Interviewer: What is the target, and where does the binder sit?

Designer: It is the hydrogenase maturation peptidase HycI from Candidatus Methanomethylicaceae. A 68-residue minibinder lays two helices across a site of helices and loops, where hydrophobic and charged side chains mingle. The structures and outcomes discussed here come from a structural model, so they are plausible predictions that no measurement confirms.

Interviewer: The target sequence is: MLFEESLTEFLKGCNRLLIVGVGNRMRGDDAAGCSVARILRSRLKGKSNVLVIDCGGVPENFTLEMKRFQPSHILFIDAVEMGLKPGEARLVEGDELTGRSLSTHKQSLKLLFSVLKEGIPGVKIRLLGIQPKTIDFGARISYQVRAGVRAVADGITKSLGG

The binder starts as: MTREQRERKLVAQLAFYAFIASRLGREYRAFRRQRDPERRRALRAEIRAREQSLRRLAEQVREQARRL

Here is the predicted structure of the unmutated complex.
């Protein structure tokens, strides 16, 4: 629930929102971002100022679609090790990605953010992290992270007046 | 858009391309070491997706470079 206040602040002045789910469905809780995106794609269908993209593990394949939408705000959703309880969510500050990335997944997002900022001047980009429990190959999403996925989807829907 | 802005876009795209290429190299090495058929199949799928990503990124870099 703490993420809802940060999300409300991030969305101040938002005209066109792009929501991007990232993750690997074959690796347990690493599917969290994709799972949120799938829920939101259904819930937010019909809102012309909102686009939801489920990128899977290859967000770099969607940069042209992201640019074509011309968002004022981009919210990435991904499983992130943050030292929280599994399923808890938090907006990750940009400086937290700089010196501490131990994952090529997070490093890839930093570079992608740079490409997007150069391609969409003035865009605001934030990462909403969901704390995983396990990312073992073949594992299902844990019950804690499933609850977190629902809470994040509900919080985003509520922030958009729905 | 200024020439300086076009150059910054190209530099960002090149950095991203280089990172994805490096990641692909690591994935090739991981694939060679993986013995489990299920994990090998998953790695192969990721490698193929990444190879497609590099081809798309290379075309974007070429298009941006033409605009300089």
């Amino acid at each position: 629930m703490l993420f809802e206040e940060s999300l409300t602040e991030f969305l101040k002045g938002c005209n066109r929102l792009l929501i991007v789910g990232v993750g690997n469905r074959m690796r347990g809780d690493d599917a969290a971002g994709c799972s949120v995106a799938r829920i939101l794609r259904s819930r937010l269908k019909g809102k012309s100022n909102v686009l939801v993209i489920d990128c899977g593990g290859v967000p770099e394949n969607f940069t042209l679609e992201m640019k074509r939408f011309q968002p004022s705000h981009i919210l990435f959703i991904d499983a992130v090790e943050m030292g929280l309880k599994p399923g808890e969510a938090r907006l990750v500050e940009g400086d937290e990605l700089t010196g501490r990335s131990l994952s090529t997944h997070k490093q890839s997002l930093k570079l992608l953010f740079s490409v997007l900022k150069e391609g969409i001047p003035g865009v605001k980009i934030r990462l909403l992290g969901i704390q995983p429990k396990t990312i073992d190959f073949g594992a299902r999403i844990s019950y804690q992270v499933r609850a977190g996925v629902r809470a994040v989807a509900d919080g985003i829907t509520k922030s958009l007046g729905g | 858009m200024t020439r300086e802005q076009r150059e910054r876009k190209l530099v960002a795209q090149l950095a991203f391309y280089a990172f994805i290429a490096s990641r692909l190299g690591r994935e090739y090495r991981a694939f060679r070491r993986q013995r489990d058929p299920e994990r090998r199949r998953a790695l192969r799928a990721e490698i193929r997706a990444r190879e497609q990503s590099l081809r798309r990124l290379a075309e974007q870099v070429r298009e941006q470079a033409r605009r300089l």

What does the binder replacement Q60E do?

Designer: Binder Q60, on the second helix, only grazes target T63. The modelled interface holds level, so the starting design stays. The glutamate forms a salt bridge with target K67, and binder R56 gains a hydrogen bond to target N61, but these bring no evident advantage.

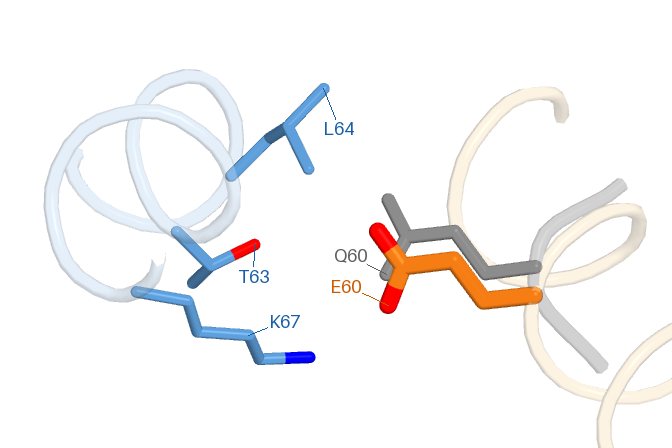
Q60E near target T63, L64 and K67, with the old side chain gray, the new one orange and target residues blue. These views use one predicted model apiece and draw its polar contacts as dashes; the discussion ignores those that don't recur across predictions.

Interviewer: What about I20E, S53F and R56E together?

Designer: Binder I20 brushes target E60 and S108, binder S53 rests against target E60 and hydrogen-bonds to target N61, and binder R56 grazes that asparagine. The modelled interface deteriorates, leaving no reliable placement. Added acids near target E60 or crowding by phenylalanine could be responsible.

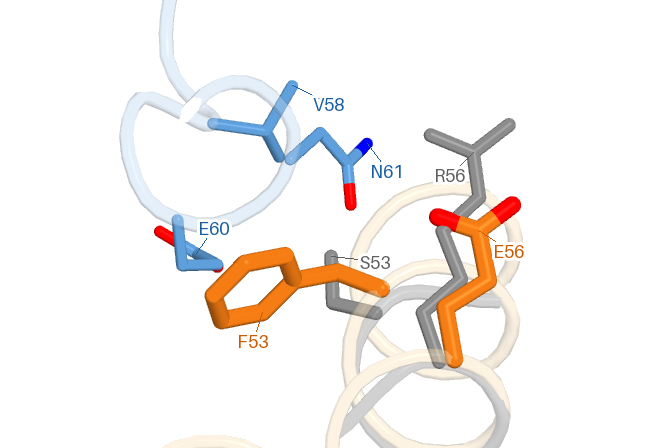
S53F and R56E overlaid on the earlier pose, with target V58, E60 and N61.

Interviewer: And I20V with R50F and R56L?

Designer: Binder I20 and R56 make light contacts, while R50 has a salt bridge with target E60. This variant's modelled interface deteriorates, and its position is uncertain. Losing the charge pair is a plausible cause, though the replacements cannot be separated.

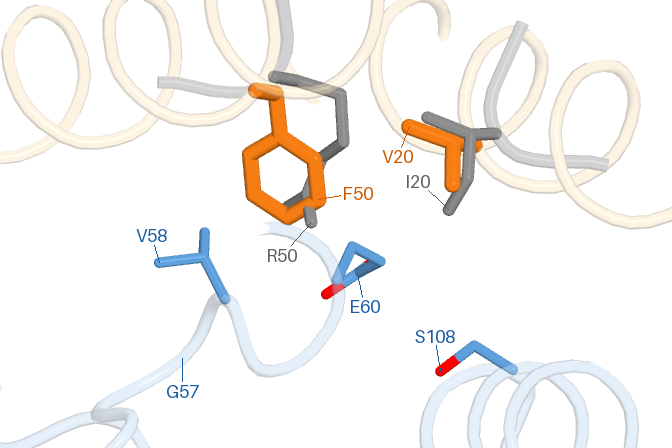
R50F and I20V beside target G57, V58, E60 and S108.

Interviewer: How do A12G, F19Y and E38K fare?

Designer: On the binder's first helix, A12 meets target S114 and V115, and F19 covers target Q107, S108 and L111. On the second, E38 leans on target F137. The modelled interface deteriorates, with no dependable pose. Glycine may loosen the helix, but either companion could also matter.

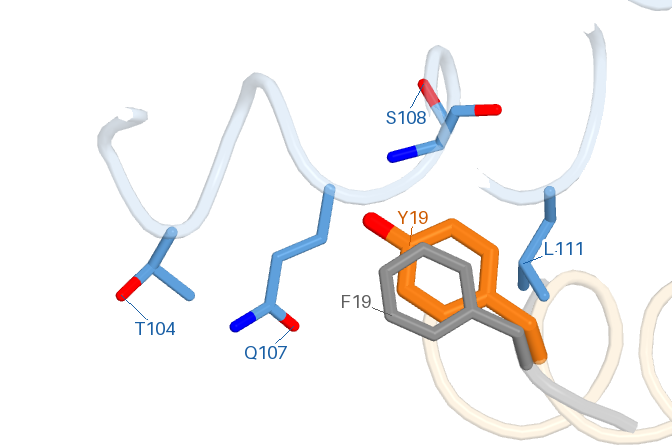
F19Y with target Q107, S108 and L111.

Interviewer: Suppose S53F is paired with Q60E.

Designer: That replaces the serine against target E60 and N61 and the glutamine near target T63. Again the modelled interface deteriorates, and the binder finds no clear seat. Since Q60E alone is neutral, suspicion falls on phenylalanine, probably too bulky for the serine's space.

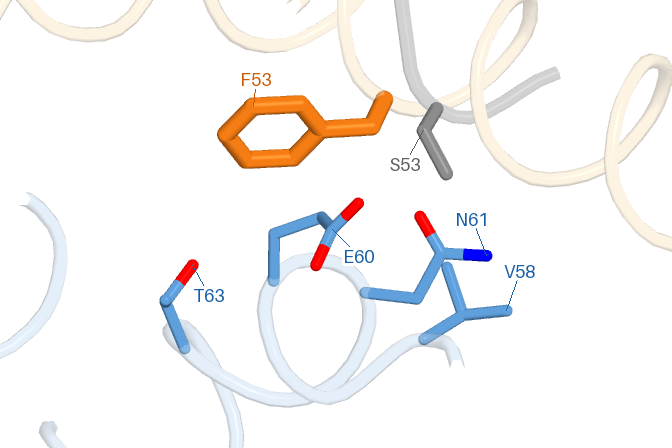
S53F among target V58, E60, N61 and T63.

Interviewer: What happens with K9L and Q60E?

Designer: Binder K9, on the first helix, lies against target E118, and binder Q60 skims target T63. The modelled interface improves greatly, making this the best design so far, and both replacements carry forward. The leucine contacts target E118 and G119, while the glutamate hydrogen-bonds to target T63 and meets target L64. Binder Q13 now reaches target V115, and binder R39 approaches the similarly charged target R27. Given Q60E's neutrality alone, leucine probably drives the gain, perhaps by offering a firmer nonpolar surface than flexible lysine.

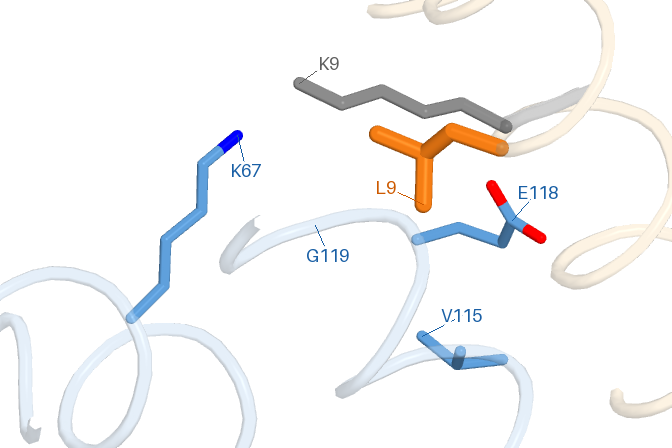
K9L beside target V115, E118 and G119.

Interviewer: From there, what does R50K do?

Designer: Binder R50 holds the salt bridge to target E60. With lysine, the modelled interface deteriorates. The new side chain hardly reaches that glutamate, which suggests that arginine's length and broad charged tip matter beyond the charge itself.

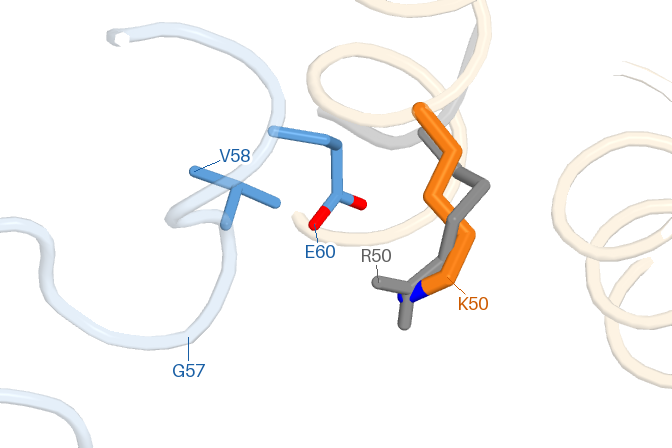
R50K with target G57, V58 and E60.

Interviewer: And R39N with R50E?

Designer: Binder R39 touches target F137 near target R27, and binder R50 pairs with target E60. The modelled interface deteriorates sharply. Asparagine keeps the contact with target F137, but binder E38 loses its own, and binder E50 faces target E60. Turning attraction into repulsion is the likeliest problem.

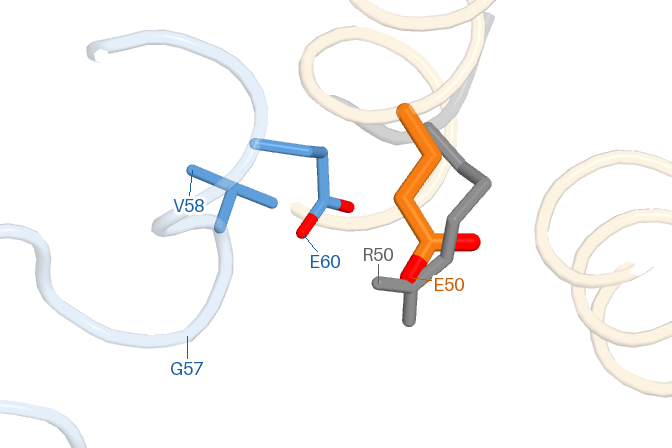
R50E with target G57, V58 and E60.

Interviewer: What about L9R and R56Q?

Designer: Binder L9 sits against target E118 and G119, while binder R56 hydrogen-bonds to the backbone of target N61. A large deterioration of the modelled interface follows, without a trustworthy pose. The loss of leucine's fit, arginine's bond or both may explain it.

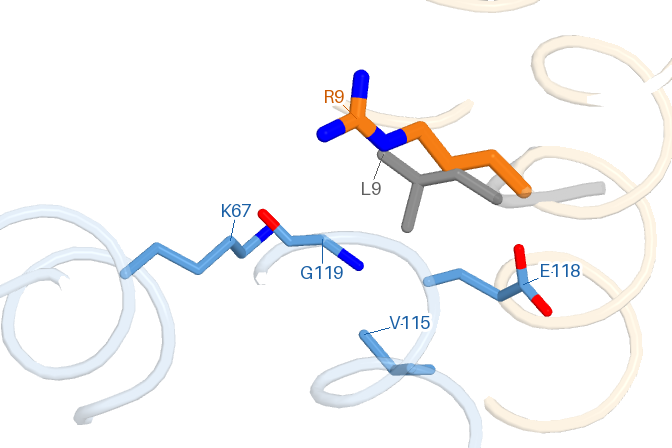
L9R near target K67, V115, E118 and G119.

Interviewer: How does S53L behave on its own?

Designer: The serine nestles against target E60 and bonds to target N61. This single replacement makes the modelled interface deteriorate severely, and the placement becomes unclear. Like phenylalanine, leucine is larger and cannot make that side-chain hydrogen bond, so the spot seems to need something small and polar.

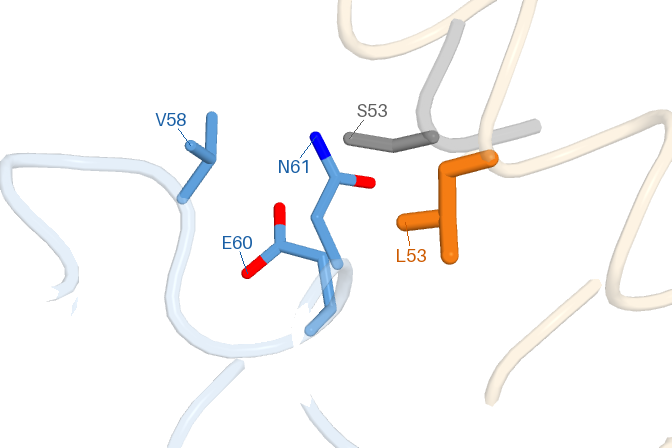
S53L beside target V58, E60 and N61.

Interviewer: Take F16I with E60M on the binder.

Designer: Binder F16 spans target E60, S108, L111, L112 and V115, while the binder's own E60 engages target T63 and L64. The modelled interface deteriorates badly. Isoleucine retains only target L111 and L112, methionine just brushes target T63, and binder L9 loses target G119. Poorer coverage of the hydrophobic patch and the missing bond to target T63 probably both cost something.

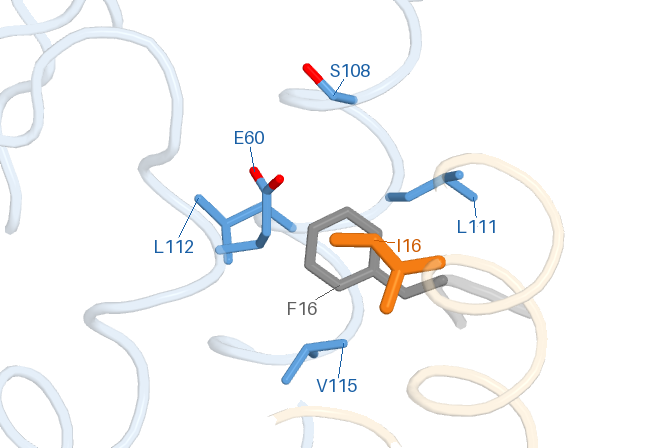
F16I with target E60, S108, L111, L112 and V115.

Interviewer: What do Q13N and L57M bring?

Designer: Binder Q13 touches target V115, and binder L57 has no consistent partner. The modelled interface is essentially unchanged, so neither replacement is kept. Asparagine maintains the valine contact and methionine reaches target E60, but binder E60 loses its bond to target T63. The effects may cancel.

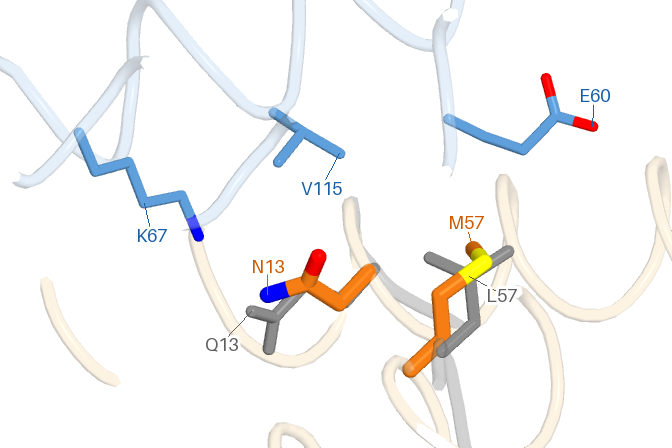
Q13N and L57M with target E60, K67 and V115.

Interviewer: And L57D alone?

Designer: This second-helix leucine makes no lasting target contact. The modelled interface deteriorates drastically, with no settled pose. Lost contacts cannot explain that. As methionine appears tolerated, aspartate may be repelled by nearby target E60 or may destabilize the binder's helix.

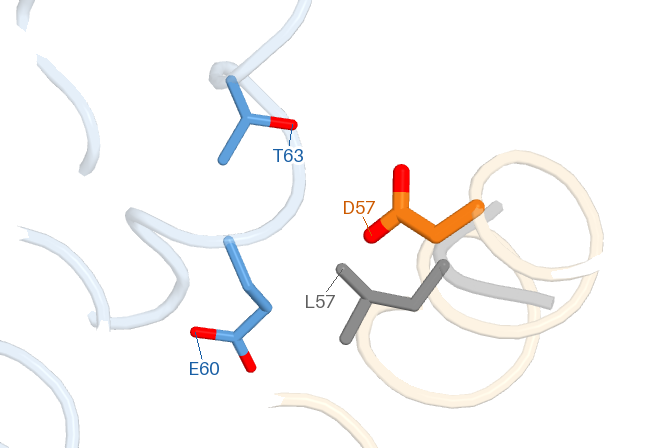
L57D near target E60 and T63.

Interviewer: What does F16Y do?

Designer: The binder's ring lies over target L111, L112 and V115 and also touches target E60 and S108. Here the modelled interface improves, and tyrosine joins the best design so far. It keeps those contacts except target S108, and binder L57 now meets target E60. A ring with a polar tip plausibly suits this boundary between hydrophobic and polar surface.

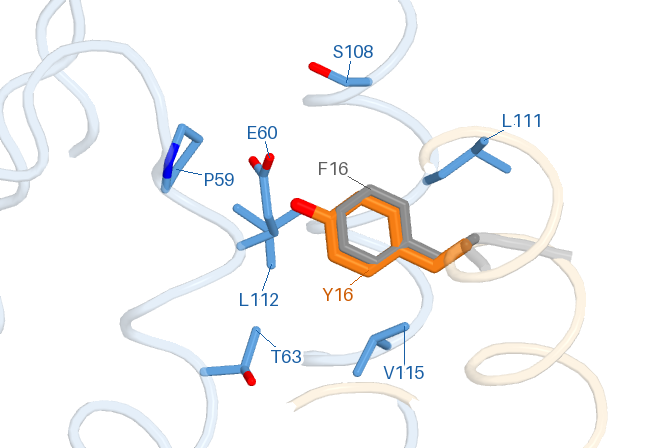
F16Y among target E60, T63, L111, L112 and V115.

Interviewer: How about R8H with A12H?

Designer: Binder R8 forms a salt bridge with target E118, and binder A12 tucks against target S114 and V115. The modelled interface deteriorates steeply. Binder H8 scarcely reaches target E118, although binder H12 adds a contact there. Binder Q13 loses target V115, and binder E60 loses a salt bridge it makes with target K67 in the best design so far. Lost charge pairing and extra bulk may both contribute.

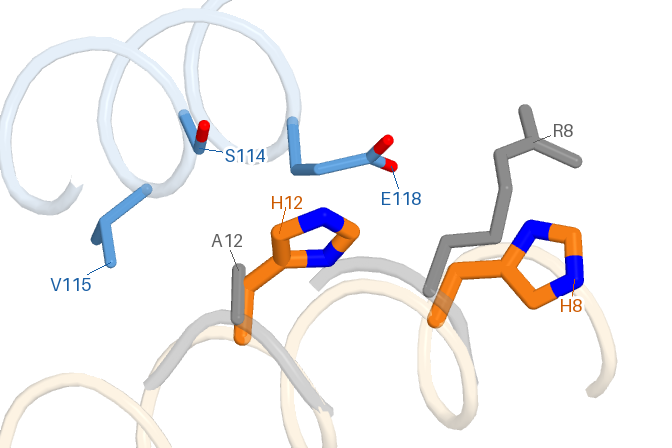
A12H and R8H beside target S114, V115 and E118.

Interviewer: And E38V with R39F?

Designer: Both original side chains rest on target F137. The modelled interface deteriorates heavily. Neither newcomer holds a target contact, and the binder shifts, parting its L57 from target E60 and its E60 from target K67. The long original side chains may steady this end of the helix against the target loop.

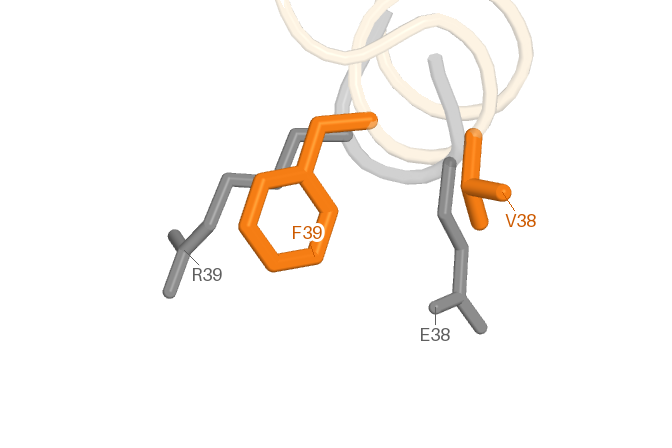
R39F and E38V, with the old binder overlaid on the new pose.

Interviewer: What comes of A42F, S53K and L57H?

Designer: Binder A42 touches target F137, binder S53 bonds to target N61, and both that serine and binder L57 contact target E60. The modelled interface deteriorates greatly, and no credible pose emerges. Crowding is plausible and fits the other replacements of S53, but no single cause is isolated.

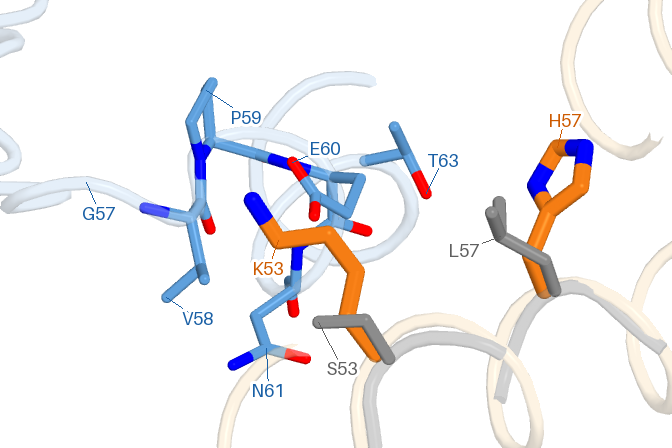
S53K and L57H overlaid on the earlier pose, with target V58, E60, N61 and T63.

Interviewer: What about Q13L, F19H and E60T?

Designer: Binder Q13 meets target V115, binder F19 covers target Q107, S108 and L111, and binder E60 bonds with target T63 and K67. The modelled interface improves, so all three enter the best design so far. Leucine and histidine keep their predecessors' partners, threonine merely grazes target L64, and binder L57 loses target E60. Leucine may suit the valine better, and histidine its partly polar surroundings, but the credit belongs to the set.

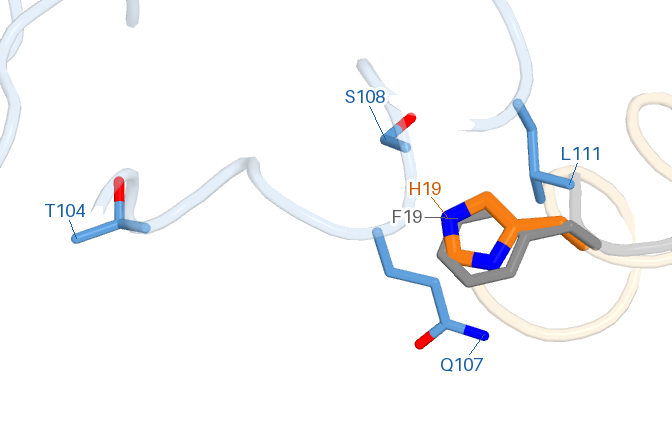
F19H with target Q107, S108 and L111.

Interviewer: And I20E with S53F on that design?

Designer: Binder I20 now rests against target E60, while binder S53 hydrogen-bonds to that glutamate and touches target N61. The modelled interface deteriorates severely, leaving the pose unresolved. Charge repulsion and crowding around target E60 are reasonable guesses.

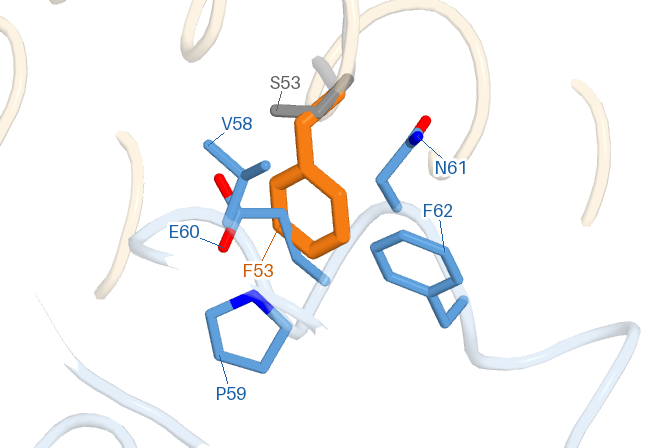
S53F overlaid on the earlier pose, with target V58, P59, E60 and N61.

Interviewer: Which design is best overall?

Designer: The one carrying K9L, Q13L, F16Y, F19H and Q60T relative to the start. Its modelled interface improves greatly on the original and is predicted with confidence.

Its sequence is: MTREQRERLLVALLAYYAHIASRLGREYRAFRRQRDPERRRALRAEIRAREQSLRRLAETVREQARRL

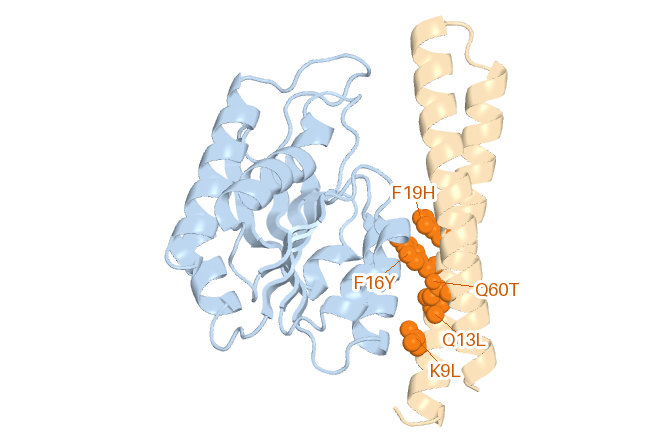
The final complex, with the target pale blue, the binder pale orange and side chains that differ from the start as orange spheres.

Interviewer: So what does this target want from a binder?

Designer: On the binder's first helix, the predictions favor nonpolar cover for the target helix running through L111, L112 and V115 to G119. That means leucine at 9, possibly another at 13, and an aromatic ring at 16, preferably tyrosine, which in the final design also hydrogen-bonds to the backbone of target E60. Binder R8 pairs with target E118, A12 stays small, and histidine fits at 19, though these are only changed in combinations.

On the second helix, they favor arginine at 50 to pair with target E60, and a small polar serine at 53 against target E60 and N61. Binder R56 bonds with target N61 and E65, while binder E38, R39 and A42 gather around target F137. Binder position 60 seems less demanding.

The predictions argue against bulk at binder position 53, losing the ring at 16, giving up the contacts with target F137, and placing acids near target E60 at binder positions 50, 57 and perhaps 20.